Client: My target is a DUF2591 domain-containing protein from Pseudomonadota, possibly just one domain of it: MAYQLHIERDPSISLDEWRAAILGQASLKEDEHPVTSVNPVTGERISIPGRPGDVAVLVDGEWIKAFSWNQGRASFNAPRNLSAVDPTMAAAMQLAVALSAVIRGDEGEVYPLAG

My starting binder is a nanobody, with both chains numbered sequentially: QVQLVETGGGLVQPGGSLRLSCTASGFTFEDYYMRWVRQAPGKGLEWLSGIWPDSGYATYADSVKGRFTISRDNAKNTLYLQMNSLQPDDTAVYFCAAIEVGGSFPYSGPFAMKYWGQGTQVTVSS

The predicted pose of the binder on its target:
Amino acid sequence: MAYQLHIERDPSISLDEWRAAILGQASLKEDEHPVTSVNPVTGERISIPGRPGDVAVLVDGEWIKAFSWNQGRASFNAPRNLSAVDPTMAAAMQLAVALSAVIRGDEGEVYPLAG
Amino acid sequence: QVQLVETGGGLVQPGGSLRLSCTASGFTFEDYYMRWVRQAPGKGLEWLSGIWPDSGYATYADSVKGRFTISRDNAKNTLYLQMNSLQPDDTAVYFCAAIEVGGSFPYSGPFAMKYWGQGTQVTVSS
Repeated sequence: MAYQLHIERDPSISLDEWRAAILGQASLKEDEHPVTSVNPVTGERISIPGRPGDVAVLVDGEWIKAFSWNQGRASFNAPRNLSAVDPTMAAAMQLAVALSAVIRGDEGEVYPLAG
Repeated sequence: QVQLVETGGGLVQPGGSLRLSCTASGFTFEDYYMRWVRQAPGKGLEWLSGIWPDSGYATYADSVKGRFTISRDNAKNTLYLQMNSLQPDDTAVYFCAAIEVGGSFPYSGPFAMKYWGQGTQVTVSS
């Protein structure tokens, strides 16, 4: 499992709230298409099904699936650059502000919403 | 063959300082989020600090904020933890840990690589 960051809030974020926040961002869209993951050691390929609340980010003219929603929070793989220079991190910061949420890592640490 | 080797542990008096090092081999060090974690006697694992590969951005647990400083030297494949104002409850085995970051969702999800060192003992005692 990759290191993940989470957009979370108390009270939790409903799927409807998540979808509404996505609609407010031109660089984001819901994307429930499955994605193929490849084991870099063995070459094994698996198909990861899409789920309600999966979201793609527009990166250099291409839509890249980046966020998932599950059980009241959204999650994404931590990018190498945690500033607004990274399109996924920029989107996460904007979403967290819109939802009055925090960005928290798997270890429980909180990240700033502006950079 | 992947290795993370911690050094710099030892016995120190309360109020003292130590600098831990973690030397990495067998993977591309600059692609990894690096962490320090400790385990005190009879306790579970406690995350202390992490440092990101591209930005060098560092985060700290409240228990060590202001006393400990994480840093990395990508040219030497080495992670550091400067520990100041040590107290007896800092006594623990200190581990270096690495996790691969980046890539598209869910590109590295099920297959992201994680590595742990064997730990170095720090004892703070009069």

What does the site look like?

Consultant: The binder's CDR1 reaches target Y3, R80 and E107. CDR2 lies against the target loops around R80 and Y111, while CDR3 covers the target's N-terminus and strand residues including S37, I46 and K65. All structures and binding effects here are computed, and would take experiments to confirm.

Client: For the first trial, I'm thinking about Y33->I in the binder. Worth it?

Consultant: Probably not; binding is predicted to fall sharply. In CDR1, Y33 rests against target Y3, whereas the isoleucine variant has no reliable bound pose. A branched aliphatic group may be a poor substitute for ring-to-ring contact. The start remains the incumbent, our best design so far.

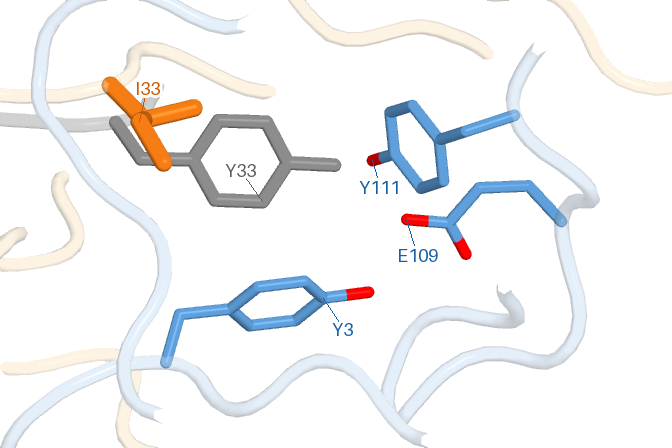
Binder Y33->I near target Y3, E109 and Y111, with the old side chain gray, the new one orange and target residues blue. Throughout, dashed lines are the polar contacts of just the one model drawn; some don't hold up in repeat predictions, and the text doesn't count them.

Client: Describe the predicted binding consequence of F111->L.

Consultant: Decline, and a large one. Binder F111, in CDR3, nestles against target S37, V38, N39, P40 and I46. With leucine, the complex cannot be modelled confidently. Leucine is still hydrophobic, but probably lacks the breadth to cover this patch.

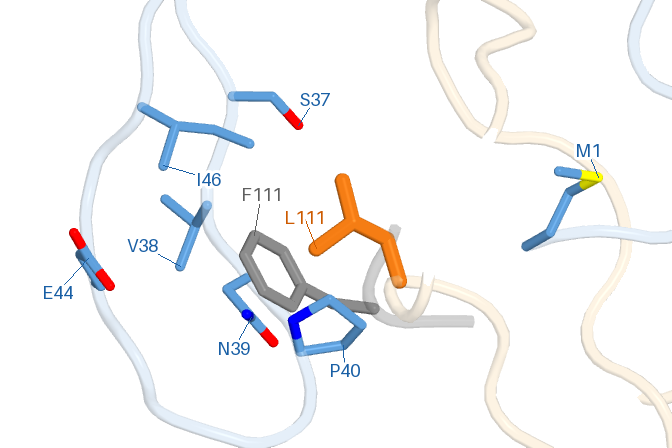
Binder F111->L beside target S37, V38, N39, P40 and I46.

Client: How is binding affected by F111->N?

Consultant: Very negatively, the prediction says. No dependable pose emerges to replace the ring's packing. Asparagine is both smaller and polar, so together with leucine it suggests a need for a large, flat, nonpolar face.

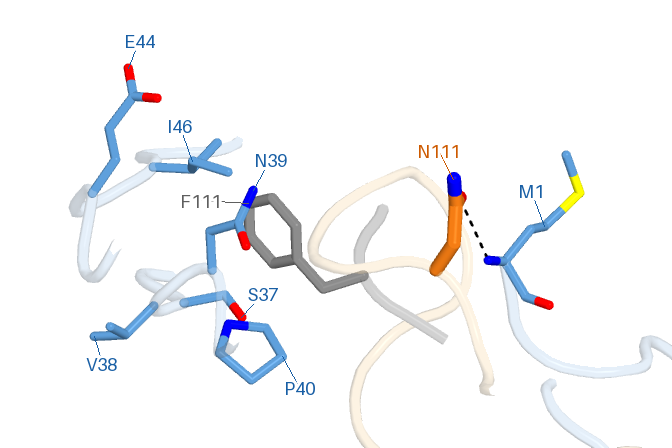
Binder F111->N beside target S37, V38, N39, P40 and I46.

Client: Is F105->S better, worse or the same as the incumbent?

Consultant: About the same in predicted binding, so F105 stays. This CDR3 ring leans on target K65, while serine finds no lasting partner. Its neighbors may compensate: binder P106 now meets target I64 and makes a backbone hydrogen bond to N77, and binder Y107 reaches target V35.

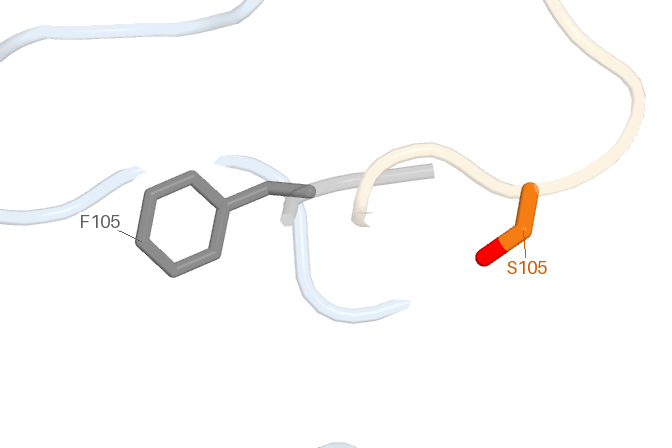
Binder F105->S, with the old binder overlaid on the new pose and no target residue near enough to draw.

Client: What would you anticipate from T59->L?

Consultant: A steep decline in predicted binding. T59 in CDR2 fits against target E109 and Y111, and leucine leaves the binder's placement uncertain. Perhaps it is too bulky there, or too greasy beside a carboxylate.

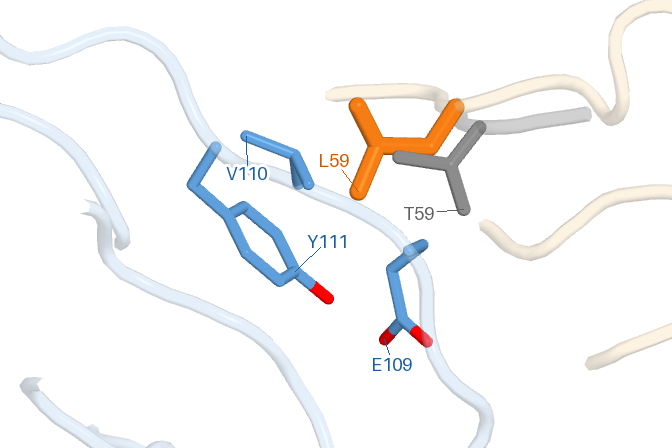
Binder T59->L with target E109, V110 and Y111.

Client: Does Y33->N retain less affinity than the incumbent, or at least as much?

Consultant: Far less, by prediction. Tyrosine's contact with target Y3 again gives way to an unresolved complex. A small polar group apparently replaces the ring no better than isoleucine does.

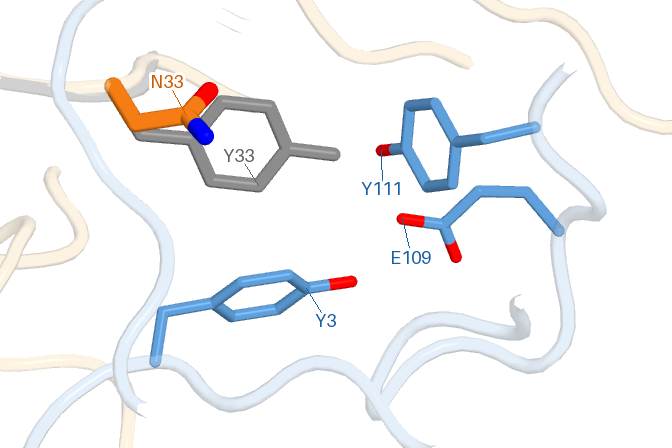
Binder Y33->N, overlaid on the earlier design's pose, with target Y3, E109 and Y111.

Client: Is Y57->F worth making?

Consultant: Not for binding; little change is expected. Either ring at this CDR2 position lies against target Y111 and P112, so the hydroxyl seems to add little. The incumbent keeps Y57.

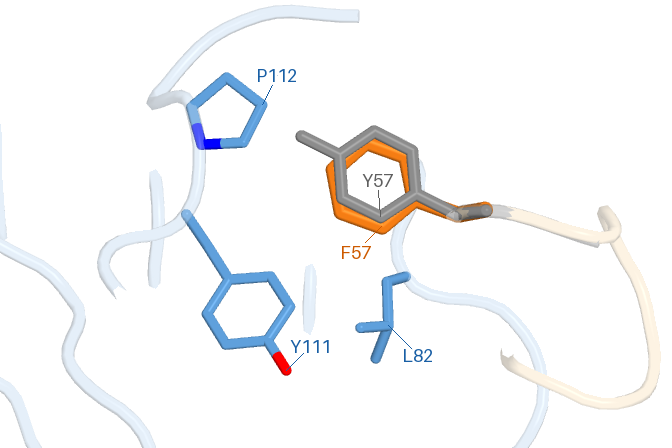
Binder Y57->F with target L82, Y111 and P112.

Client: Sum up the predicted binding effect of D54->N.

Consultant: Essentially none. D54 in CDR2 sits against target R80 and N81 and forms a salt bridge with R80. Neutral asparagine only grazes them, which suggests the bridge is dispensable in this design. The mutation is not kept.

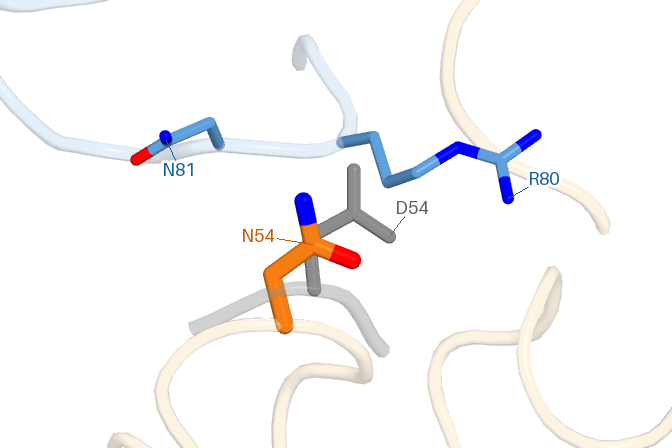
Binder D54->N with target R80 and N81.

Client: How does W52->F affect binding?

Consultant: Positively, according to the prediction. W52 in CDR2 contacts target Y3, A78, L82 and Y111, and hydrogen-bonds to that last tyrosine. Phenylalanine gives up the bond but keeps the packing. Meanwhile, binder P53 and Y57 gain contacts with target R80 and L82 respectively, and binder E100 forms a backbone-to-backbone hydrogen bond with target Y3. The smaller ring may let the surfaces settle closer. This variant becomes the incumbent.

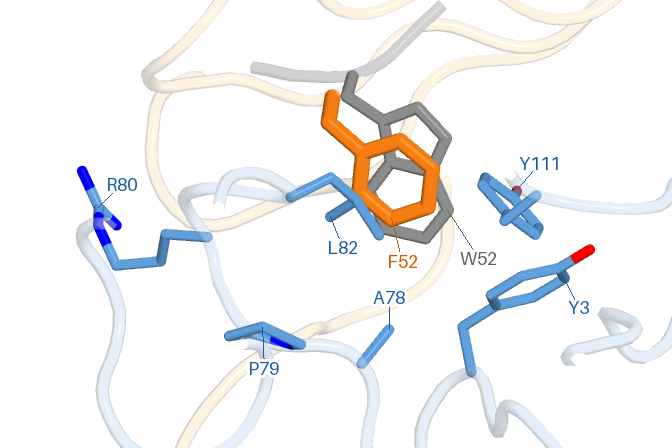
Binder W52->F among target Y3, A78, R80, L82 and Y111.

Client: Is S55->N better, worse or the same against that incumbent?

Consultant: Far better in predicted binding. S55 in CDR2 merely brushes target N81. Asparagine lies against target N81 and L82, hydrogen-bonding to N81 and to the backbone of L82. Its longer reach and an amide that both donates and accepts hydrogen bonds probably suit this loop. Elsewhere, binder V101 gains target A78, and binder F52 loses target Y3. The incumbent now carries F52 and N55.

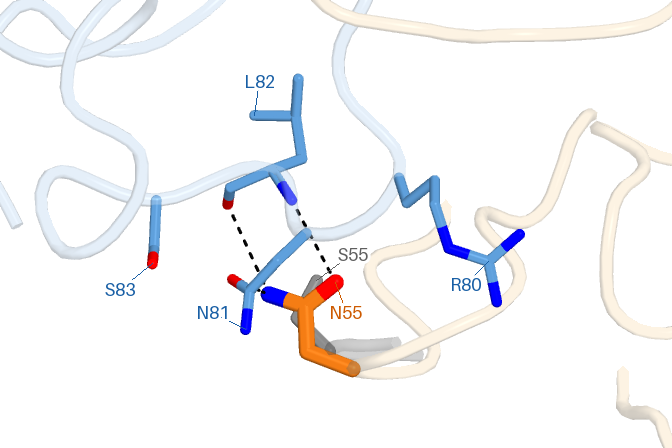
Binder S55->N beside target R80, N81, L82 and S83.

Client: What outcome would you expect from S108->L?

Consultant: Essentially no change in modelled binding. S108 in CDR3 only skims target A2 and N77, and leucine holds no consistent contact, so its hydrophobic surface seems to go unused. Binder F105 also stops resting on target K65. S108 stays.

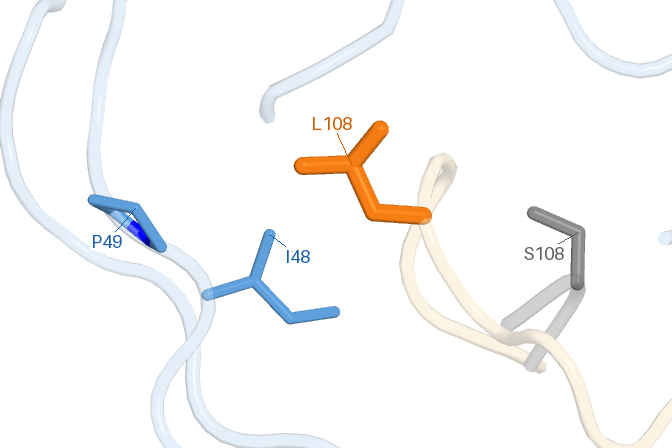
Binder S108->L, with the old binder overlaid on the new pose, near target I48 and P49.

Client: Does E100->L retain less affinity than the incumbent, or at least as much?

Consultant: It is predicted to retain about the same. This CDR3 position bonds to target Y3 through its backbone, which leucine also provides. Binder Y107 takes over target S37 and V38 from binder F111, and binder A112 loses target A2. The mutation is not carried forward.

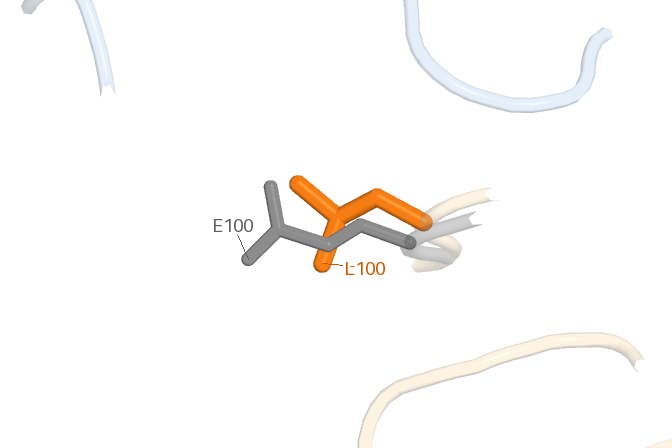
Binder E100->L, with no target residue close enough to show.

Client: I'm considering P110->I. Worth it?

Consultant: Not for binding; no real change is predicted. P110 in CDR3 rests on target S37, whereas isoleucine makes only glancing contact with target M1, S37 and I46. A backbone hydrogen bond between binder F105 and target K65 also goes. Neither loss seems to matter much, and the incumbent stands.

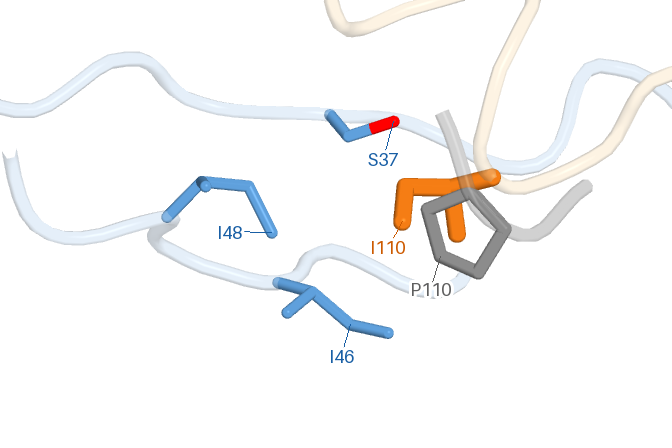
Binder P110->I with target S37, I46 and I48.

Client: What is predicted for binding with D54->I?

Consultant: Decline. Isoleucine keeps the packing against target R80 and N81 and the backbone hydrogen bond with R80, but loses the salt bridge. Hydrogen bonds from binder N55 to target N81 and binder F105 to target K65 also disappear, though binder F52 regains target Y3. Since asparagine is tolerated here in the starting design, charge alone may not explain this. A branched, nonpolar neighbor may disturb N55. D54 stays.

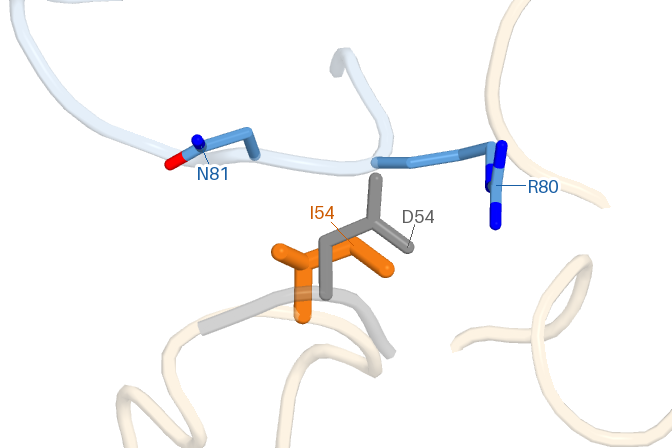
Binder D54->I with target R80 and N81.

Client: How is binding affected by Y57->F on the current incumbent?

Consultant: It isn't, really, as modelled. Both rings contact target L82, Y111 and P112, again suggesting that the hydroxyl contributes little. Y57 remains.

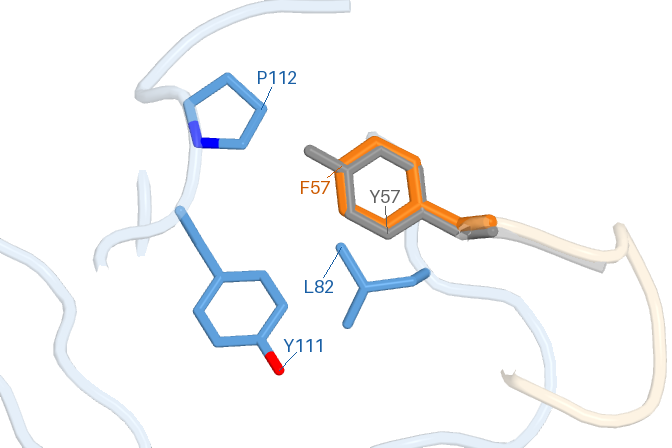
Binder Y57->F beside target L82, Y111 and P112.

Client: And is Y33->H better, worse or the same?

Consultant: Far worse for predicted binding. Where tyrosine meets target Y3, histidine yields no trustworthy pose. Its ring is smaller and more polar, so aromaticity alone appears insufficient. The incumbent is unchanged.

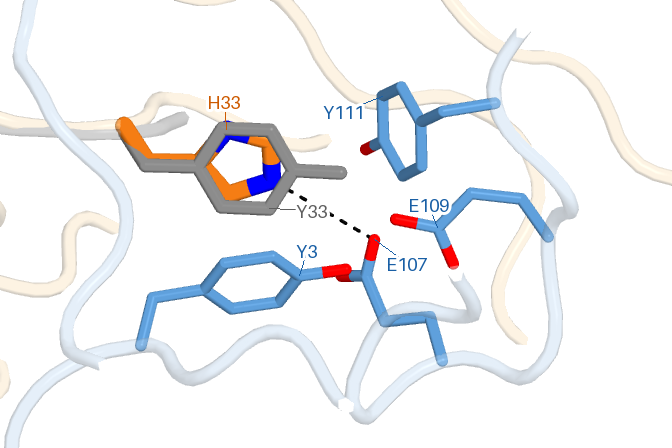
Binder Y33->H near target Y3, E107, E109 and Y111.

Client: Which design comes out best overall?

Consultant: The one carrying W52->F and S55->N, which has a confidently modelled interface and is predicted to bind far better than the start: QVQLVETGGGLVQPGGSLRLSCTASGFTFEDYYMRWVRQAPGKGLEWLSGIFPDNGYATYADSVKGRFTISRDNAKNTLYLQMNSLQPDDTAVYFCAAIEVGGSFPYSGPFAMKYWGQGTQVTVSS

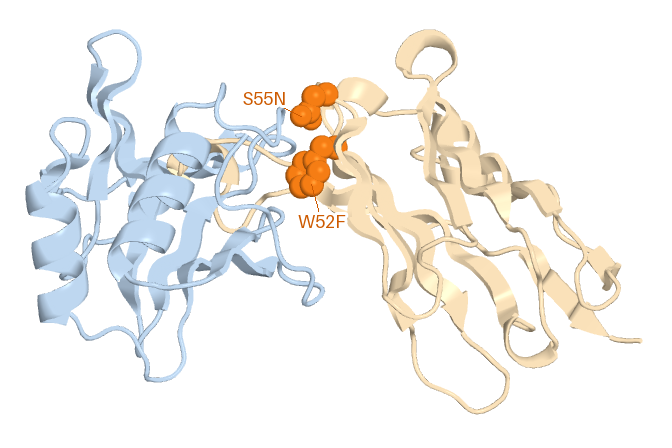
The whole final complex, with the target pale blue, the binder pale orange, and the side chains from W52->F and S55->N as orange spheres.

Client: So what does this target want from a binder?

Consultant: The predictions favor a CDR2 fitted closely to the target loop from A78 to L82. That means phenylalanine over tryptophan at binder position 52, asparagine at 55 for hydrogen bonds, and a small polar residue such as aspartate at 54. Either tyrosine or phenylalanine serves at 57.

They also favor keeping binder Y33 against target Y3, binder T59 against target E109 and Y111, and binder F111 on the target patch around V38, P40 and I46. Salt bridges from binder D31 to target R80 and binder R35 to target E107 persist, though no trial tests them.

The predictions argue against smaller side chains at binder positions 33 and 111, leucine at 59 and isoleucine at 54. The mutations tried at CDR3 positions 100, 105, 108 and 110 are tolerated, but offer no expected gain.